# Editing a minibinder against a Paenibacillus S1 motif protein

A tyrosine on a β-strand, with two phenylalanines and many acidic residues for neighbours, marks the binding site on our target, an S1 motif domain-containing protein from Paenibacillus.

Target sequence: MEYYRLRFEESDENYYFEIDDDRNVLRQVIEDEEHWVVSSRPDEELHFCLYEQDFDQSMDGADGEDISREQFEQVWAQAMQPYRKGWERVKSHYKPGDKVTGVVEVSYPQGIILSLPNDAFGIVADDECAQFVPVEHRYPGHMLKTVVTGFDEVNDWVKLSCRPG

Starting binder, 74 residues: SKYEGMSPEEKKELYKYKLMYRIMIKLHISKEEAEEILEAAKEDEEKAKEMLDEYAKKNGAFEAIFEAILKIVQ

Predicted complex (target, then binder):
Amino acid sequence: MEYYRLRFEESDENYYFEIDDDRNVLRQVIEDEEHWVVSSRPDEELHFCLYEQDFDQSMDGADGEDISREQFEQVWAQAMQPYRKGWERVKSHYKPGDKVTGVVEVSYPQGIILSLPNDAFGIVADDECAQFVPVEHRYPGHMLKTVVTGFDEVNDWVKLSCRPG
Amino acid sequence: SKYEGMSPEEKKELYKYKLMYRIMIKLHISKEEAEEILEAAKEDEEKAKEMLDEYAKKNGAFEAIFEAILKIVQ
């Protein structure tokens, strides 16, 4: 796992990336003085925003540097801070075994992200869901019937299964 | 704060740079290419959409995005 920061002076922004051994970006933060964008939550303008290509490209107009896991985790925690109270409410609302219908939002390396009732977001693994749901029913905007299996405390996502219950 | 002291015109210019770099990251393209898409979008949104599709295909970004979509939909 590698961690990287890009500095863009013209926009006064820093971009932070968590990159796995296959060069997939798993987490991203855009640090802006007035408005932070975190990859685990939808942004009003960008929606779900995560770097979608192999991360080994140099960027024009940016100063890049390797950072530590600790530095990334501090930035991640700060970016997620506004959502912590809502996350506790979400965890008290959902429990394993609950049936919930979500709306497909986007595909990440972690899986399919769904929007759920009560301002919650869920994640279902691609390969697991493919066993139970035809591909034509997993496009963005489609509804998926799921079952709660747990919680992702890193991204504040409800873990879901497409397995019929 | 720095943002509180900015005029509407200064805020618009800052937002333009923010959007430009987000497009560069999203599409894996140069600063000049991102600027061209943004300039086209001011005058001809359909042309900007076509330019976006062309860059995605040319640099393999469309294939990566398209493969991810196919993986989910197939």

Every structure and binding effect here comes from computation, not measurement. Each round edits the baseline, the best design so far, and edits carry forward only if they improve on it.

## Round 1: Y17->L and I25->V

With Y17->L and I25->V, the design is predicted to bind much more tightly and becomes the baseline. Both sit in binder helix 1. Leucine keeps target E10 but lets go of S11. Valine keeps target Y15 and M59, trading Y51 for F8 and F17. The pose shifts, and binder K26 gains a backbone hydrogen bond with target E52. The smaller valine may settle better into this aromatic patch, though neither edit is isolated.

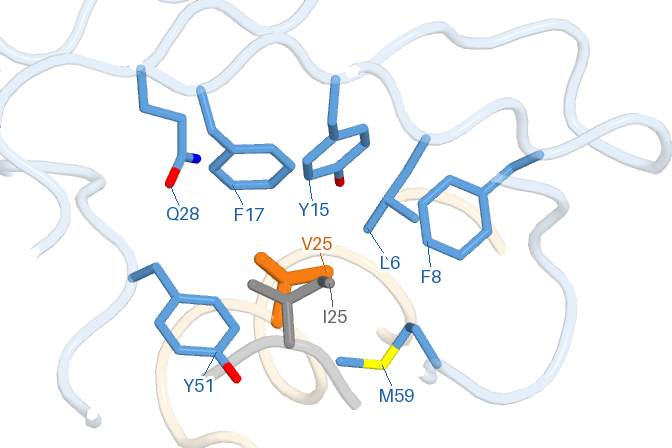
I25->V beside target F8, Y15, F17 and M59, with the old side chain gray, the new orange and target residues blue. The close-ups each come from a single predicted structure, whose polar contacts are dashed; some don't hold up in repeat predictions, and the text doesn't count them.

## Round 2: R22->Y and A61->R

This pair is predicted to bind much more weakly. In the baseline, binder R22 makes a backbone hydrogen bond with target Y15 and lies against I30 and L46, while binder loop residue A61 grazes target L46 and H47. The variant has no reliable pose, perhaps because tyrosine lacks arginine's charge and flexible reach.

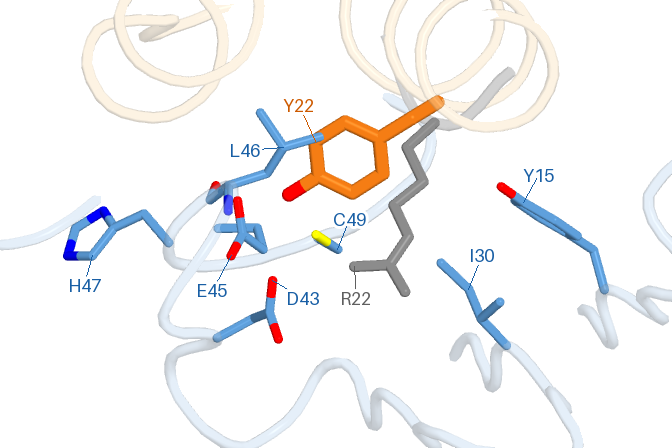
R22->Y overlaid on the earlier pose, near target Y15, I30 and L46.

## Round 3: V25->Y and A61->E

These edits greatly weaken predicted binding. Tyrosine reaches target Y51 instead of F8, glutamate skims target F48, and binder K26 loses its backbone bond to target E52. The ring may crowd the patch, and the added negative charge may suit this acidic surface poorly.

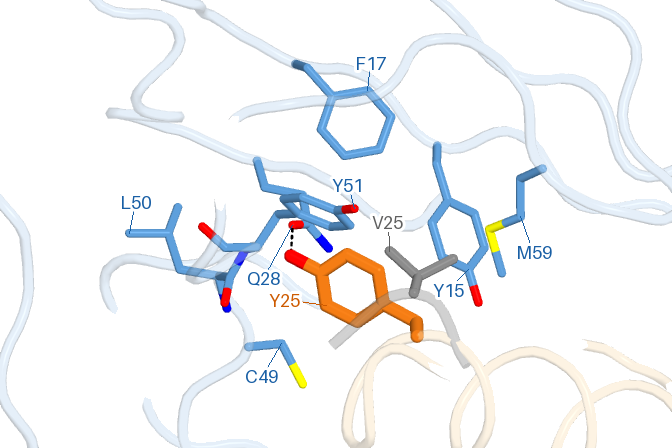
V25->Y among target Y15, F17, Y51 and M59.

## Round 4: N59->S and A61->S

The double serine variant is predicted to bind more tightly, so both loop edits join the baseline. Binder S59 retains the hydrogen bond to target E52 but leaves V106. Binder S61 brushes target L46, F48 and V106. Small polar side chains may fit this edge well, but the contacts show no clear cause.

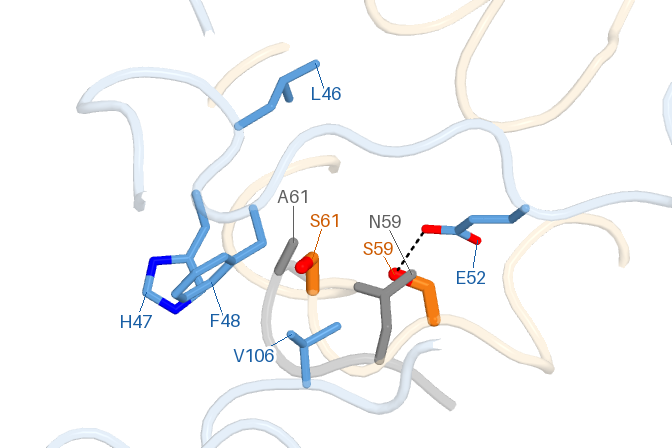
N59->S and A61->S near target L46, F48, E52 and V106.

## Round 5: R22->L and A64->W

With R22->L and A64->W, the design is expected to bind much more weakly. It cannot be placed on the target with confidence. Leucine cannot reproduce the arginine's salt bridge to target D43, and tryptophan may be too bulky where alanine, in helix 4, rests on target L46.

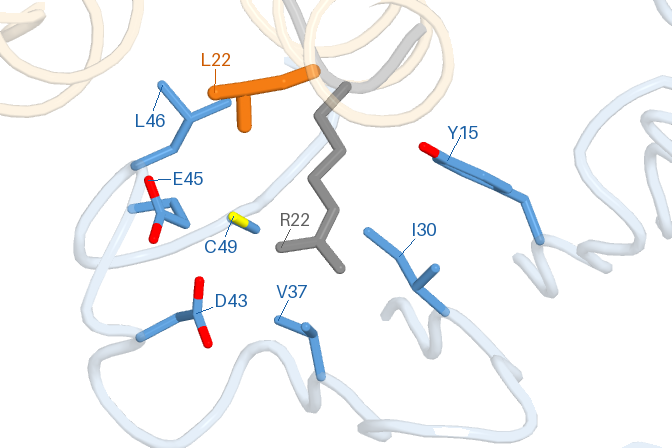
R22->L overlaid on the earlier pose, near target Y15, D43 and L46.

## Round 6: V25->S

V25->S alone is predicted to bind much more weakly. Valine nestles against target F8, Y15, F17 and M59, whereas serine yields no dependable pose. This single edit suggests that smallness is not enough: the patch needs a nonpolar partner.

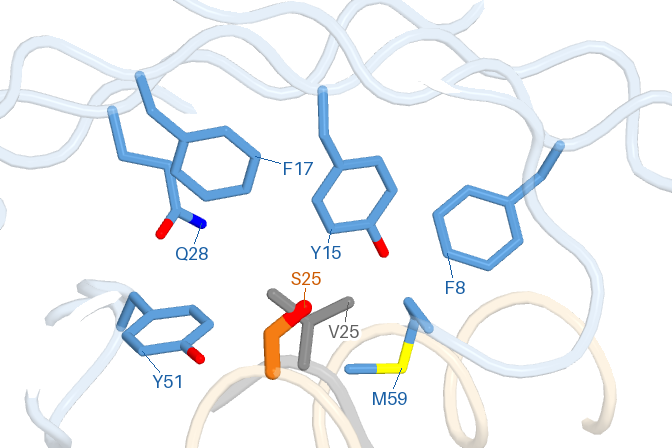
V25->S overlaid on the earlier pose, among target F8, Y15, F17 and M59.

## Round 7: K2->T

The K2->T variant is computed to bind more weakly. Lysine, in the binder's opening loop, grazes target E10, while threonine makes no lasting contact. Binder R22 gains salt bridges to target E13 and D32, but a loss of long-range attraction may outweigh them.

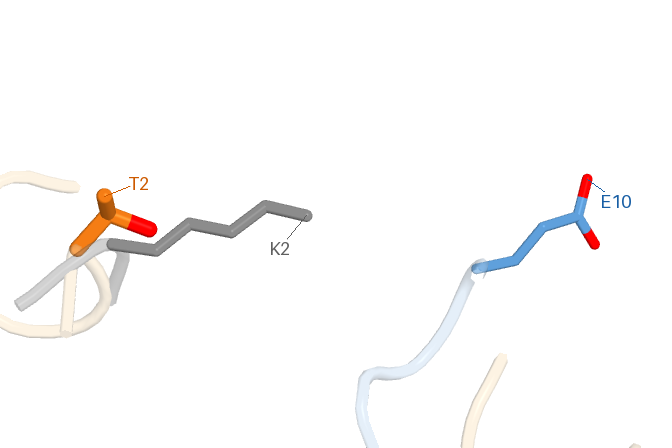
K2->T near target E10.

## Round 8: E32->K

E32->K leaves predicted binding about the same and is not kept. This helix 2 position goes from no stable contact to a glancing one with target D60, probably too peripheral for the charge reversal to matter.

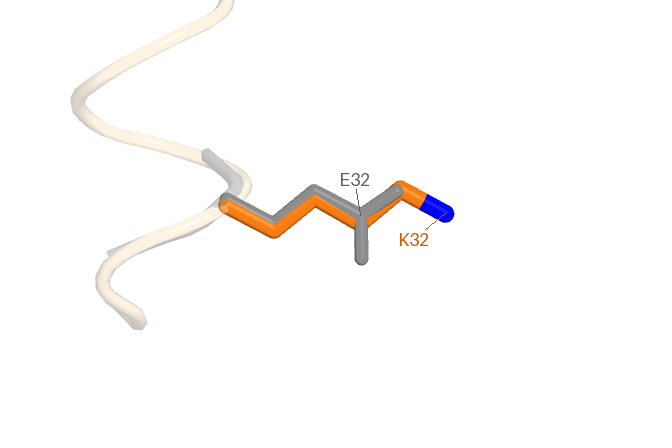
E32->K, with no target residue close enough to draw.

## Round 9: M24->Q and S61->A

This variant is predicted to bind more weakly. Methionine in helix 1 presses against target M59 and D60, which glutamine only skims. The restored alanine grazes target L46 and H47. Lost nonpolar packing is a plausible cause, but undoing part of round 4 may also contribute.

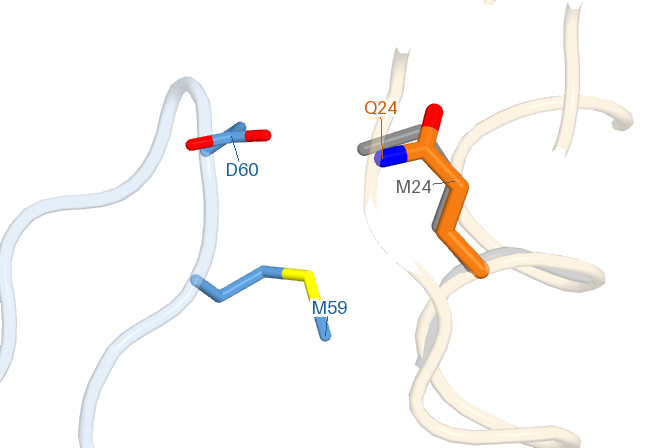
M24->Q beside target M59 and D60.

## Round 10: Y3->K and Y21->M

Together, these edits leave modelled binding essentially unchanged, and the baseline stays. Binder position 3 trades packing with target E34 for a light touch on E33. Methionine keeps target F8 but loses the tyrosine's contact with S11 and hydrogen bond to E10. That bond appears dispensable here.

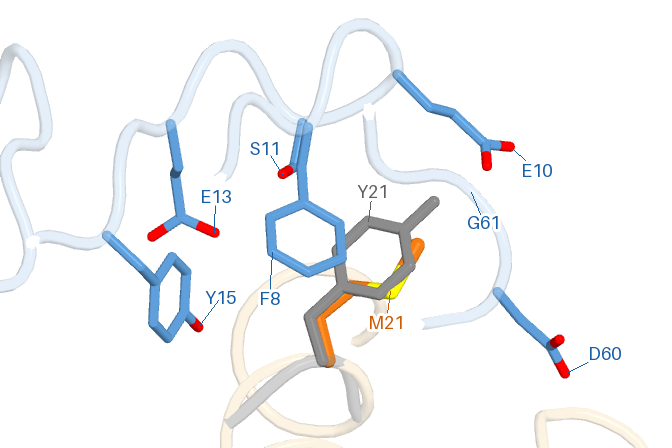
Y21->M near target F8, E10 and S11.

## Round 11: L38->V

With L38->V, the design is predicted to bind more tightly and becomes the baseline. Neither side chain at this helix 2 position steadily touches the target. Elsewhere, binder R22 switches its salt bridge from target D43 to E13, and binder K2 settles against target D12, near the like-charged R7. The effect is presumably indirect, perhaps through the binder's internal packing.

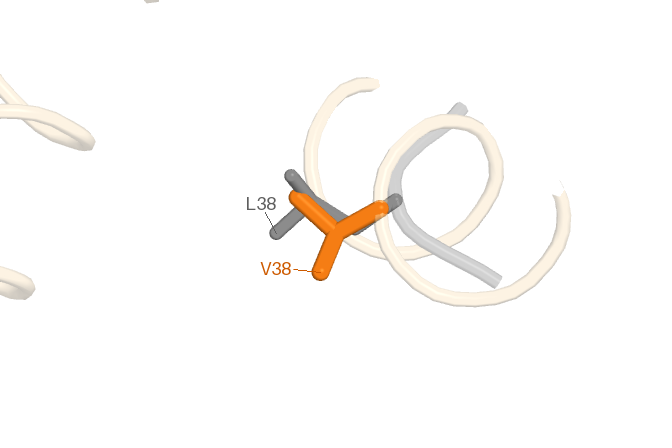
L38->V, with no target residue near enough to show.

## Round 12: Y21->W and A64->I

This pair is expected to bind more weakly. Tryptophan preserves the tyrosine's contacts and adds packing against target E10, while isoleucine adds target H47 to L46. However, binder L14, R22 and M24 each lose a contact, suggesting that the extra bulk disturbs the seating of helix 1.

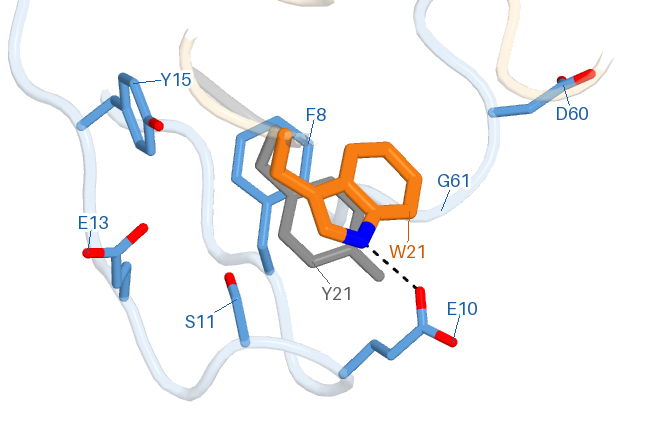
Y21->W beside target F8, E10 and S11.

## Round 13: E13->K and V25->I

With these edits, predicted binding weakens. Binder position 13 has no persistent target contact before or after. Isoleucine meets the same residues as valine, but binder Y21 loses its hydrogen bond to target E10. As in round 1, valine seems the better fit, though a second edit again clouds the comparison.

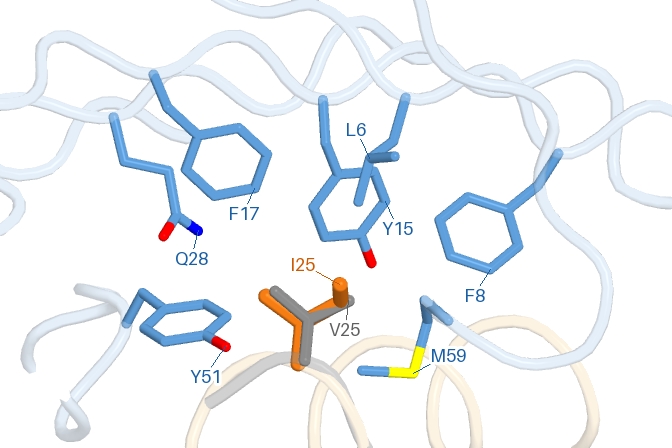
V25->I among target F8, Y15, F17 and M59.

## Round 14: R22->I and S30->R

This combination is predicted to bind much more weakly. No trustworthy pose emerges. Isoleucine cannot form the arginine's salt bridge to target E13. A new arginine at binder loop position 30, where serine grazes target D60, apparently cannot compensate.

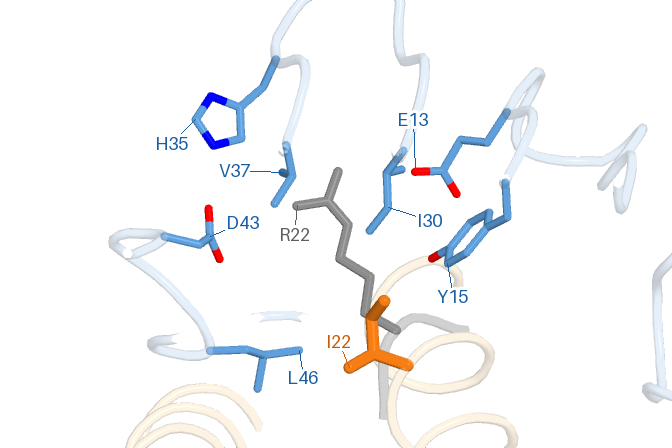
R22->I overlaid on the earlier pose, near target E13, Y15, I30 and L46.

## Round 15: Y15->S and A68->L

The variant is computed to bind much more weakly. The binder's Y15 lies against target E45 and hydrogen bonds to it, and serine does neither. In helix 4, leucine keeps the alanine's contact with target L46, but binder A64 loses its own. Either the missing ring or crowding could be responsible.

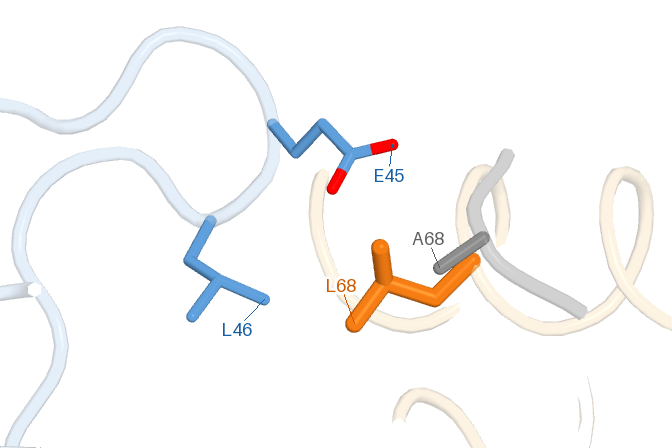
A68->L beside target E45 and L46.

## Round 16: I23->Y

I23->Y on its own is predicted to bind much more weakly. Both side chains merely brush target L46, so direct contact explains little. Neighbouring binder residues M24 and V25 both lose target M59, suggesting that the ring nudges helix 1 out of place.

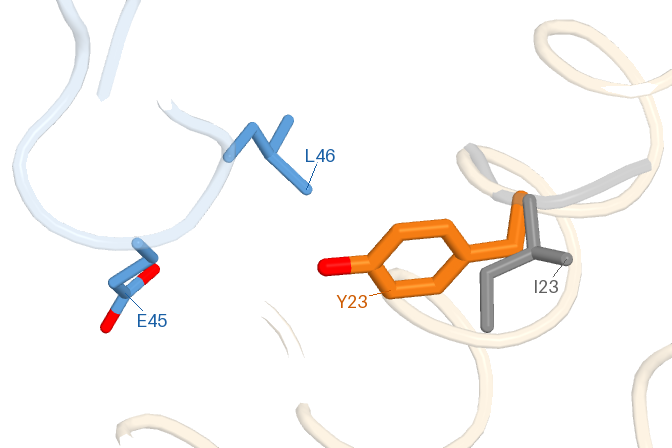
I23->Y near target E45 and L46.

## Round 17: V25->L and G60->R

These edits sharply weaken predicted binding. Leucine adds target Y51 to valine's contacts. Arginine leans on target S107, whereas the loop glycine skims H47, E105 and P140. Binder R22 loses its backbone hydrogen bond with target Y15, so either larger residue may distort the fit.

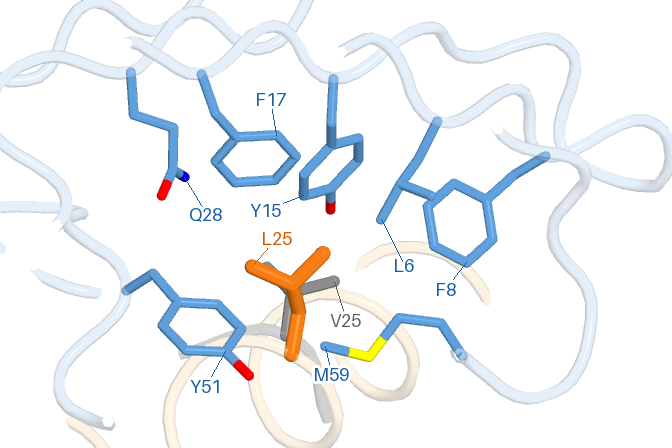
V25->L among target F8, Y15, F17, Y51 and M59.

## Round 18: G60->N and A68->Y

This pair is predicted to bind much more weakly. Asparagine replaces glycine's light contacts with a hydrogen bond to target S107. Tyrosine stays against target L46 and adds a bond to its backbone. Yet binder R22 again loses its bond with target Y15, and the new bonds may not repay that disturbance.

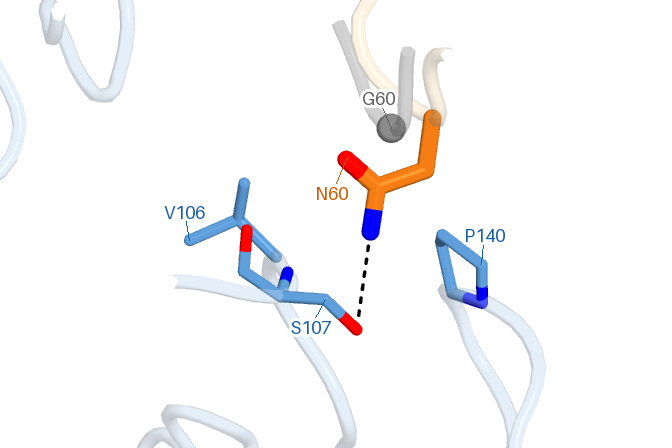
G60->N near target V106, S107 and P140.

## The final design

The best design is the round 11 baseline, carrying Y17->L, I25->V, L38->V, N59->S and A61->S. It has a confidently modelled interface and is predicted to bind much more tightly than the start.

Final sequence: SKYEGMSPEEKKELYKLKLMYRIMVKLHISKEEAEEIVEAAKEDEEKAKEMLDEYAKKSGSFEAIFEAILKIVQ

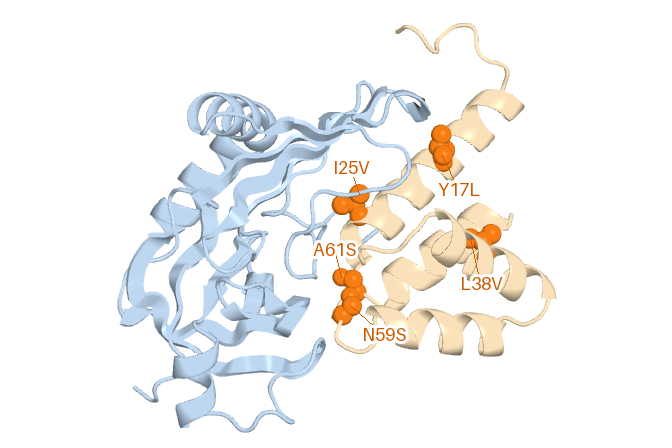
The final complex, with the target pale blue, the binder pale orange and side chains that differ from the start as orange spheres.

## What this target wants

The predictions favor an interface carried by binder helix 1. Position 25 wants a compact nonpolar side chain, valine among those tried, against target F8, Y15, F17 and M59. Binder position 22 favors arginine, reaching target E13 and Y15; every replacement loses a reliable pose, although each comes with a second edit. Binder I23 and K2 are worth keeping, as probably are its Y15 and M24.

Beyond that helix, the predictions favor small binder residues: V38 away from the interface, S59, G60 and S61 in the loop, and A64 and A68 against target L46. Except for V38, that evidence comes from paired edits. They disfavor serine or extra bulk at binder position 25, tyrosine at 23, and larger side chains that gain local contacts while unsettling those nearby.